Side-chain substitutions in a nanobody against RelE

The target was the addiction module toxin RelE.

Target sequence: MIYELAFDHRALKEWQKLGHTVREQFKKKLSERLINPRVPAAKLHGHTDRYKIKLRASGYRLVYQVIDEKVVLLVISVGKREGSDVYHMADTR

Starting nanobody (residues numbered sequentially, not by an antibody scheme): QVQLVESGGGLVQPGGSLRLSCAASGRLLLSNIINWVRQPPGKGLEWVSGIYNYGGTTTYADSVEGRFTIIRDNDKKMVYLQMTSLKTEDTAVYYCARTDILEEELVYEGQGTQVTVSS

Folding the sequences together gives this model.
């Protein structure tokens, strides 16, 4: 089963500000997650069906939510890990 | 595959209004963006406006913001460009084009629709 990708409108703006190299790295990982979105090691605690993608070299993080009823992987936020900003932004969404 | 077909172009006077139509056949992905782009005489393609399929967020080039409105009708599978306060600089062939958040290449296959703004 392949999930459809969607972006929260705020996450879309954050995505558009990423450099090309960072977007390409996330694109590869998102393609894998669209096939198998539930990765236990990436699950965020305290949230229903939210997961993270980390880019270790650049320090970027992406948070997504799995919506099984609609077969959608919804990107909630994307940004640098510094100060946990990406996770704080996701919590308000 | 999605096909996009433009229509509704014509000749209008400066200050006039015109609505362009884009008929979509096939299935649009939630990650798709439907765009209007234009090619003025003797110039390259210029992006005009876009609408994100998921949630309907709209974007506009600075040169058209406040004058043009992109509108989507999901039931009819149509996207419109409502143009008002038209200027001679808006003269161009207008194309409806698809992009995707993950694949940013513009995809368009229509012949375009001519808009001419002239006294």
């Amino acid at each position: 089963m392949i999930y459809e990708l969607a972006f929260d409108h705020r996450a879309l703006k954050e995505w558009q500000k990423l450099g090309h190299t960072v977007r390409e790295q996330f694109k590869k990982k998102l393609s894998e997650r669209l096939i198998n979105p539930r990765v236990p090691a990436a699950k965020l605690h305290g949230h229903t069906d939210r997961y993270k993608i980390k880019l270790r070299a650049s320090g970027y993080r992406l948070v997504y939510q799995v919506i099984d009823e609609k077969v959608v992987l919804l990107v909630i936020s994307v940004g640098k890990r510094e100060g946990s900003d990406v996770y704080h932004m996701a919590d308000t969404r | 595959q999605v096909q996009l077909v433009e229509s509704g172009g014509g000749l209008v006077q400066p200050g006039g209004s015109l609505r362009l139509s884009c008929a979509a056949s096939g299935r649009l992905l939630l990650s798709n963006i439907i765009n209007w782009v234009r090619q003025p005489p003797g110039k390259g393609l210029e992006w005009v406006s876009g609408i994100y399929n998921y949630g309907g967020t709209t974007t506009y080039a600075d040169s058209v913001e406040g004058r043009f409105t992109i509108i989507r009708d999901n039931d009819k599978k149509m996207v419109y460009l409502q143009m008002t306060s038209l200027k001679t600089e808006d003269t161009a062939v207008y194309y409806c084009a698809r992009t995707d958040i993950l694949e940013e290449e513009l995809v368009y296959e229509g012949q375009g629709t001519q808009v001419t703004v002239s006294s």

All structures and binding effects described here were computed, not measured.

1. Modeling suggested that, upon L29→K + Y54→I + E104→Y, the binder lost affinity, so the starting design remained the incumbent. Binder Y54 had rested against target A6, F7 and L74, and binder E104 had formed a salt bridge with target R23. Removing the ring or the charge may have hurt, but the variant could not be placed reliably.

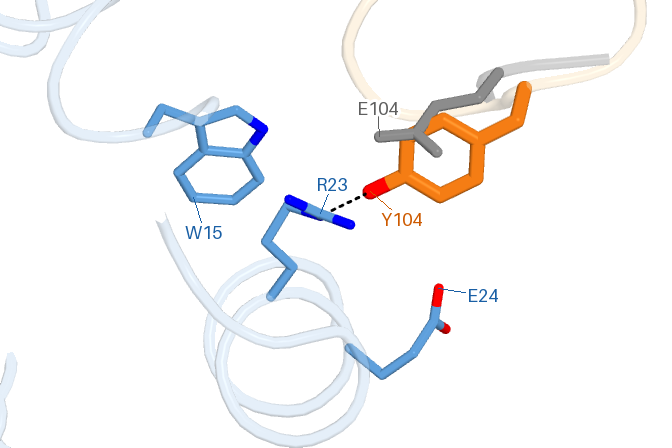
E104→Y near target W15, R23 and E24, with the old side chain gray, the new one orange and target residues blue. Here and below, any dashes link polar atoms that lie close in one sampled model; the text goes by what most predictions agree on, which may be fewer bonds.

2. The L30→Y + G55→D variant was predicted to bind better and became the incumbent. Where the leucine had touched target E4 and A6, the tyrosine lay against E4 and V72 and made a backbone hydrogen bond to E4. Binder D55 only grazed target H9. The new contacts may have outweighed losses elsewhere, including the salt bridge to target R23.

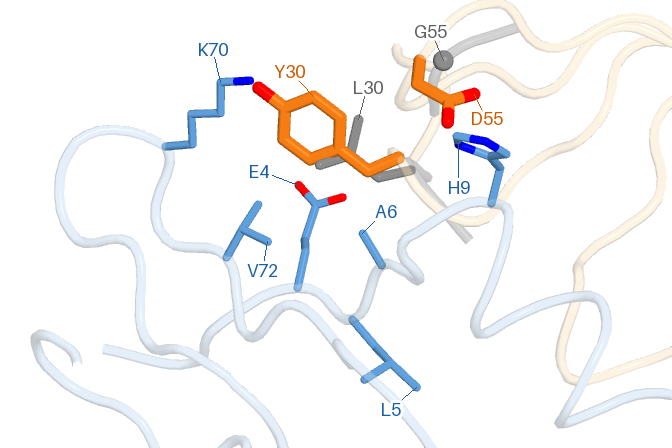
L30→Y + G55→D with target E4, A6, H9 and V72.

3. With Y30→F + T57→S, the binder was expected to bind less readily than the incumbent. Binder F30 kept the tyrosine's contacts with target E4 and V72, and binder S57 still met target H9. The contacts did not explain the loss.

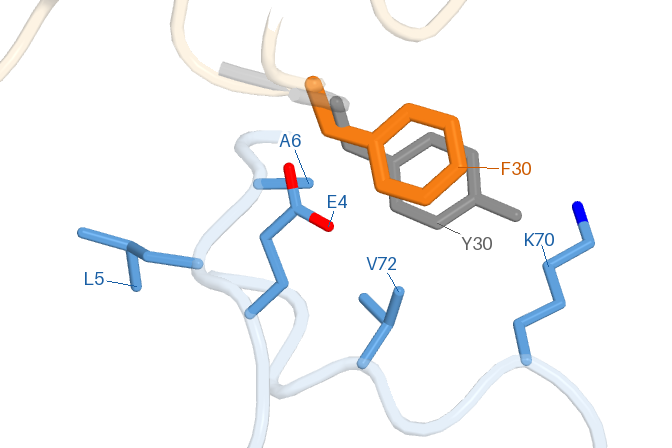
Y30→F beside target E4, A6 and V72.

4. Upon I101→V + E104→D, the binder gained modeled affinity, and both substitutions were carried forward. The valine covered target F7 and L12 as the isoleucine had, and neither acid held a steady contact. Binder Y52 gained packing against target F7, so the smaller valine may have let this hydrophobic cluster settle.

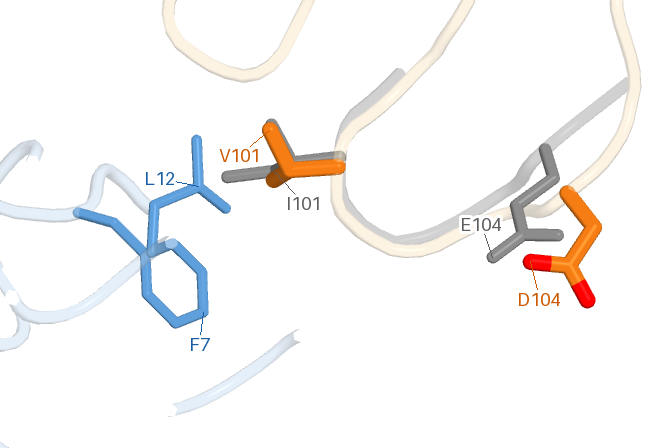
I101→V + E104→D with target F7 and L12.

5. For N53→F + V101→I, the prediction was weaker binding, and the incumbent stood. Binder position 53 had no lasting target contact before or after. The isoleucine kept target F7 and L12 and even added a backbone hydrogen bond to W15, so the contacts offered no clear cause.

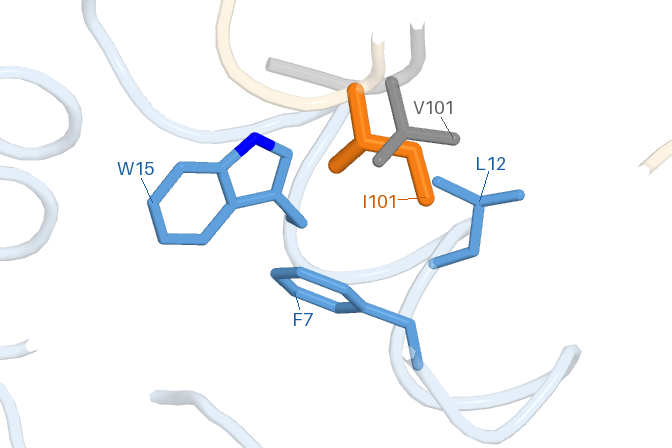
V101→I with target F7, L12 and W15.

6. Carrying Y30→S + S31→T + Y52→F, the binder was predicted to bind far less readily, and no dependable pose emerged. Serine lacked the ring that had lain on target E4 and V72, while phenylalanine lacked the hydroxyl that had bonded to the backbone of target F7. Either loss, or the threonine, could have contributed.

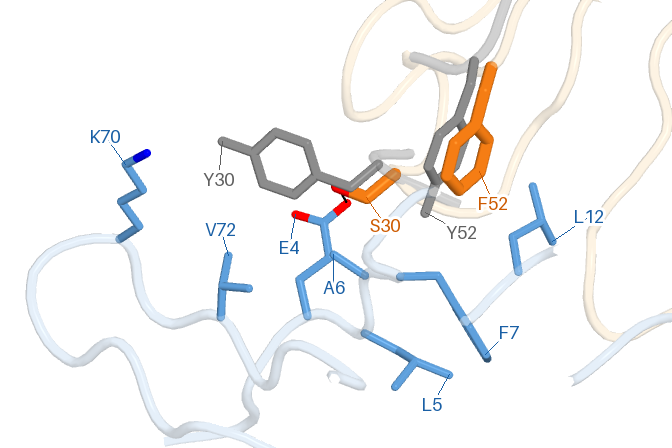
Y30→S + Y52→F with target E4, F7, L12 and V72.

7. Modeling indicated that Y52→L + Y54→W + E103→R raised affinity, giving a new incumbent. The tryptophan kept target A6 and L74 and reached I67, K70 and V72, a largely hydrophobic strand surface suited to a broad ring. The leucine gave up target F7, hydrogen bond included, and sat against H9 and L12. Binder Y30 also picked up target A6, while binder R103 made no steady contact. The indole seemed the likeliest contributor, though it was not tested alone.

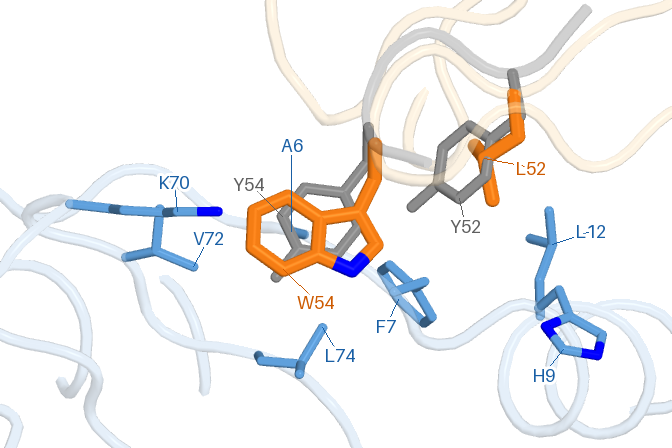
Y52→L + Y54→W with target A6, H9, L12, K70, V72 and L74.

8. The R27→K + T57→L variant was computed to bind worse and was dropped. Binder R27 had formed a salt bridge with target E4, which the lysine scarcely reached. Leucine met target H9 as threonine had, so the lost ion pair was the more evident explanation.

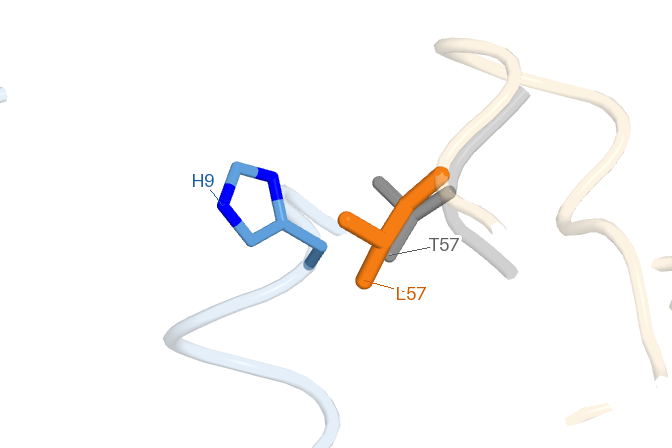
T57→L beside target H9.

9. With L52→Y + W54→F + T57→S, predicted binding fell sharply. The phenylalanine lost target I67 and K70, and both the tyrosine and the serine gave up packing against target H9. Binder Y30 also lost target A6. Restoring the hydrogen bond to target F7 apparently could not repay so much surface.

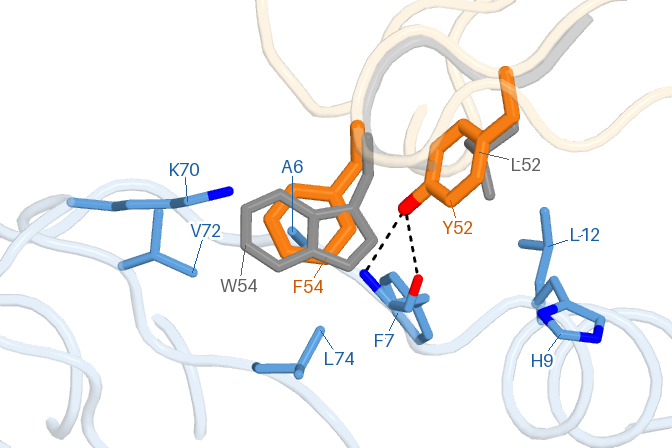
L52→Y + W54→F with target F7, H9, K70, V72 and L74.

10. Upon S31→F + D55→Y + V101→F, the binder lost much of its modeled affinity. The pose shifted, with binder F31 occupying the target patch that binder W54 had covered. Binder R27 and Y30 lost their hold on target E4, and binder Y55 touched target H9 without the former hydrogen bond. Bulk at position 31 may have forced the rearrangement.

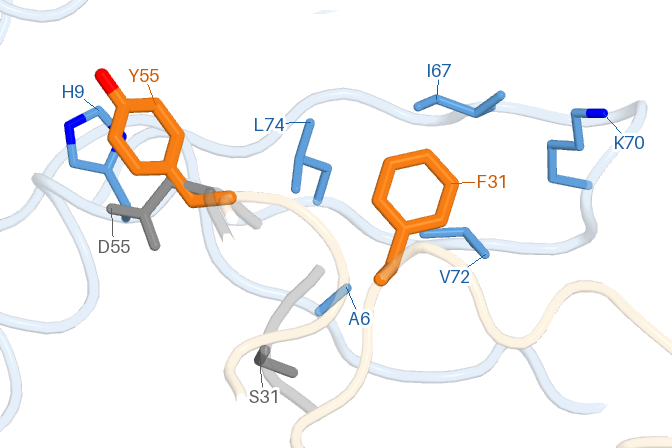
S31→F + D55→Y with target A6, H9, I67 and V72, the old binder laid onto the new pose.

11. The L52→Y + N53→E + W54→Y variant was expected to bind worse than the incumbent. Binder Y54 reached only target A6 and L74, binder Y52 exchanged target H9 and L12 for F7, and the glutamate found no stable partner. Reduced coverage of the strands was again a plausible cause.

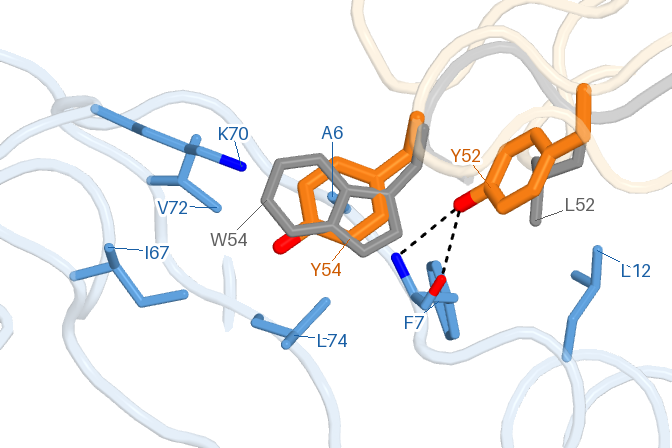
L52→Y + W54→Y with target A6, F7, L12, I67 and L74.

12. Given L52→Y + V101→I, the binder bound less readily in the model. The isoleucine matched the valine's contacts, while the tyrosine again traded target H9 and L12 for F7, and binder Y30 lost target A6. Since binder W54 was retained, this round suggested that L52 mattered too, although the isoleucine could have shared the blame.

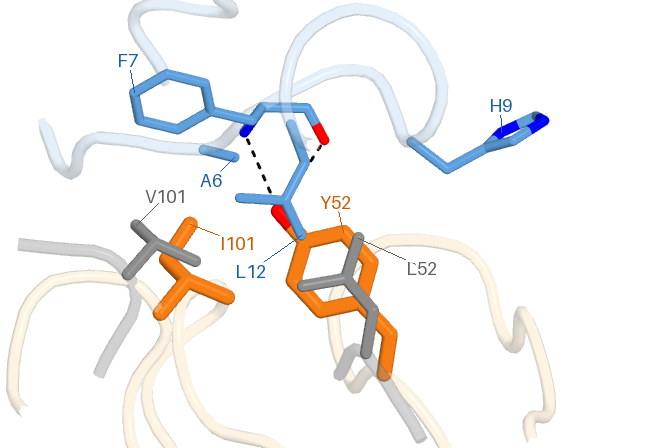
L52→Y + V101→I with target A6, F7, H9 and L12.

13. Modeling suggested that L29→Y + S31→F + I33→V cost a great deal of affinity. The pose moved, binder F31 settled on target A6, and target E4 lost its salt bridge, hydrogen bond and packing with binder positions 27, 30 and 29, respectively. The resemblance to round 10 pointed to the phenylalanine without isolating it.

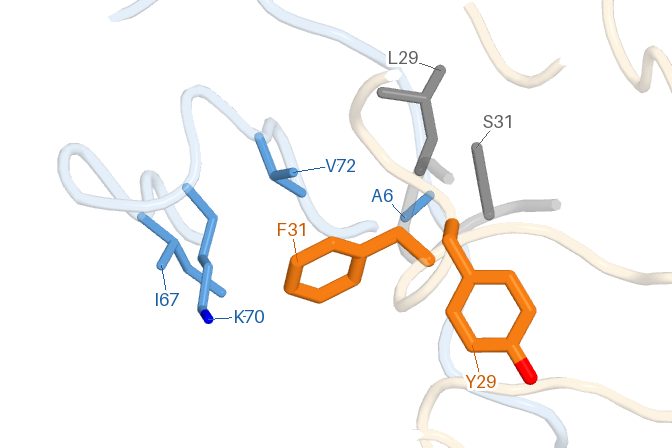
L29→Y + S31→F with target A6, I67, K70 and V72, the old binder laid onto the new pose.

14. For S31→K + D55→Y + L102→R, predicted binding was far worse, with no trustworthy pose. Binder L102 had nestled among target L5, F7, W15 and K27, a mostly nonpolar site with a positive charge at hand, probably a poor home for arginine. The aspartate that had hydrogen-bonded to target H9 was also gone.

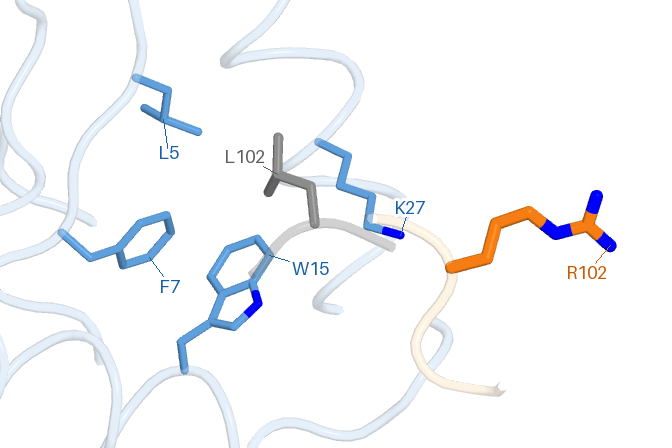
L102→R with target L5, F7, W15 and K27, the variant laid onto the earlier design's pose.

15. With L28→I + N32→D + N53→E, the binder was predicted to bind more readily, replacing the incumbent from round 7. None of these positions held a steady target contact before or after. However, binder S31 now packed against target F7 and binder I33 against target L12, so the benefit may have come indirectly through loop shape.

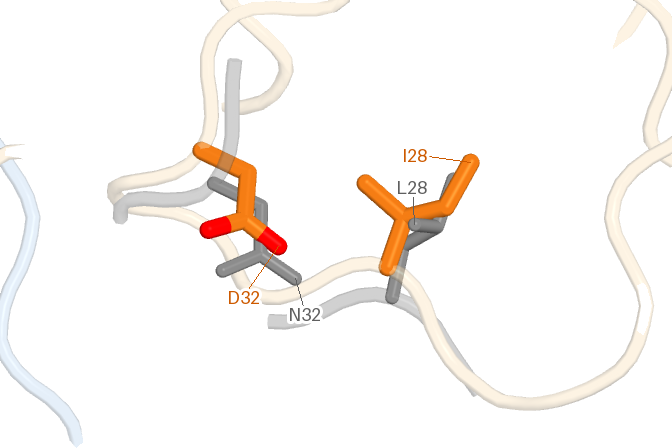
L28→I + N32→D, with no target residue close enough to draw.

16. Upon L29→F + Y30→F + L52→V, computed affinity dropped steeply. Contacts at binder positions 29 and 30 were unchanged, but the shorter valine kept only target L12 and lost H9. That might not have been the whole story, since Y30→F had also accompanied a loss in round 3.

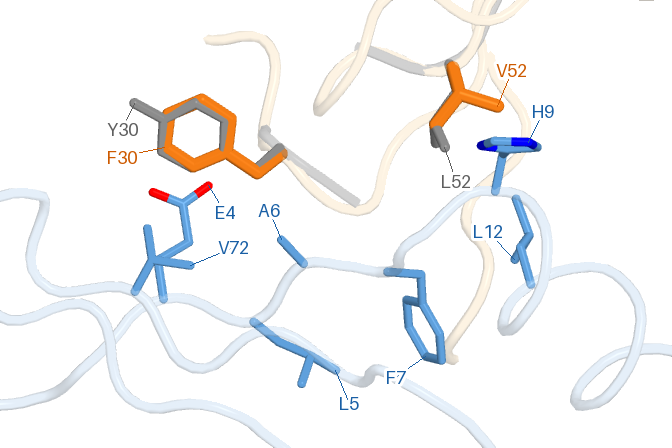
Y30→F + L52→V with target E4, A6, H9, L12 and V72.

17. The L52→M + W54→M + D104→W variant was predicted to bind far worse and could not be positioned with confidence. Flexible methionines probably substituted poorly for the branched leucine and flat indole. The tryptophan also removed the charge through which binder D104 had by then paired with target R23.

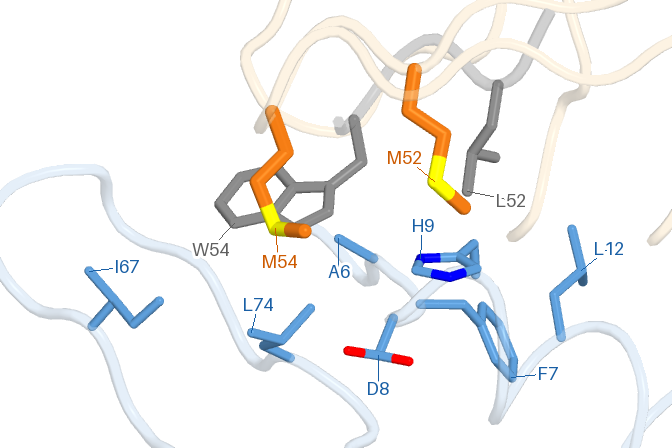
L52→M + W54→M with target A6, H9, L12, I67 and L74.

The best design was the incumbent from round 15, which had a confidently modeled interface and was predicted to bind far better than the start. It carried L28→I + L30→Y + N32→D + Y52→L + N53→E + Y54→W + G55→D + I101→V + E103→R + E104→D.

Final sequence: QVQLVESGGGLVQPGGSLRLSCAASGRILYSDIINWVRQPPGKGLEWVSGILEWDGTTTYADSVEGRFTIIRDNDKKMVYLQMTSLKTEDTAVYYCARTDVLRDELVYEGQGTQVTVSS

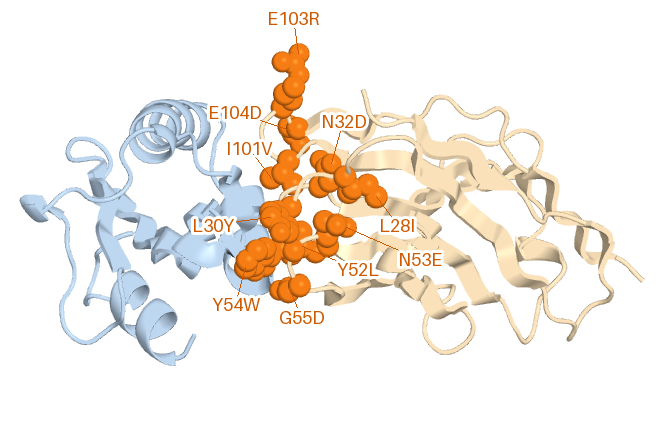
The final complex, with the target pale blue, the binder pale orange and side chains that differ from the start as orange spheres.

Overall, the predictions favored broad aromatics on the target's strands: binder W54 over A6, I67, K70, V72 and L74, and binder Y30 over E4, A6 and V72. Beside them they favored aliphatic side chains, with binder L52 on target H9 and L12, binder V101 on target F7 and L12, and binder L102 on target L5 and K27. Polar contacts completed the site, as binder R27 and D104 formed salt bridges with target E4 and R23, and binder D55 and T57 hydrogen-bonded to target H9.

The predictions disfavored designs with bulk at binder position 31, a smaller side chain at 54, replacements for Y30 or L52, lysine at 27 or arginine at 102. Because every round combined substitutions, each of these single-position preferences remained an inference.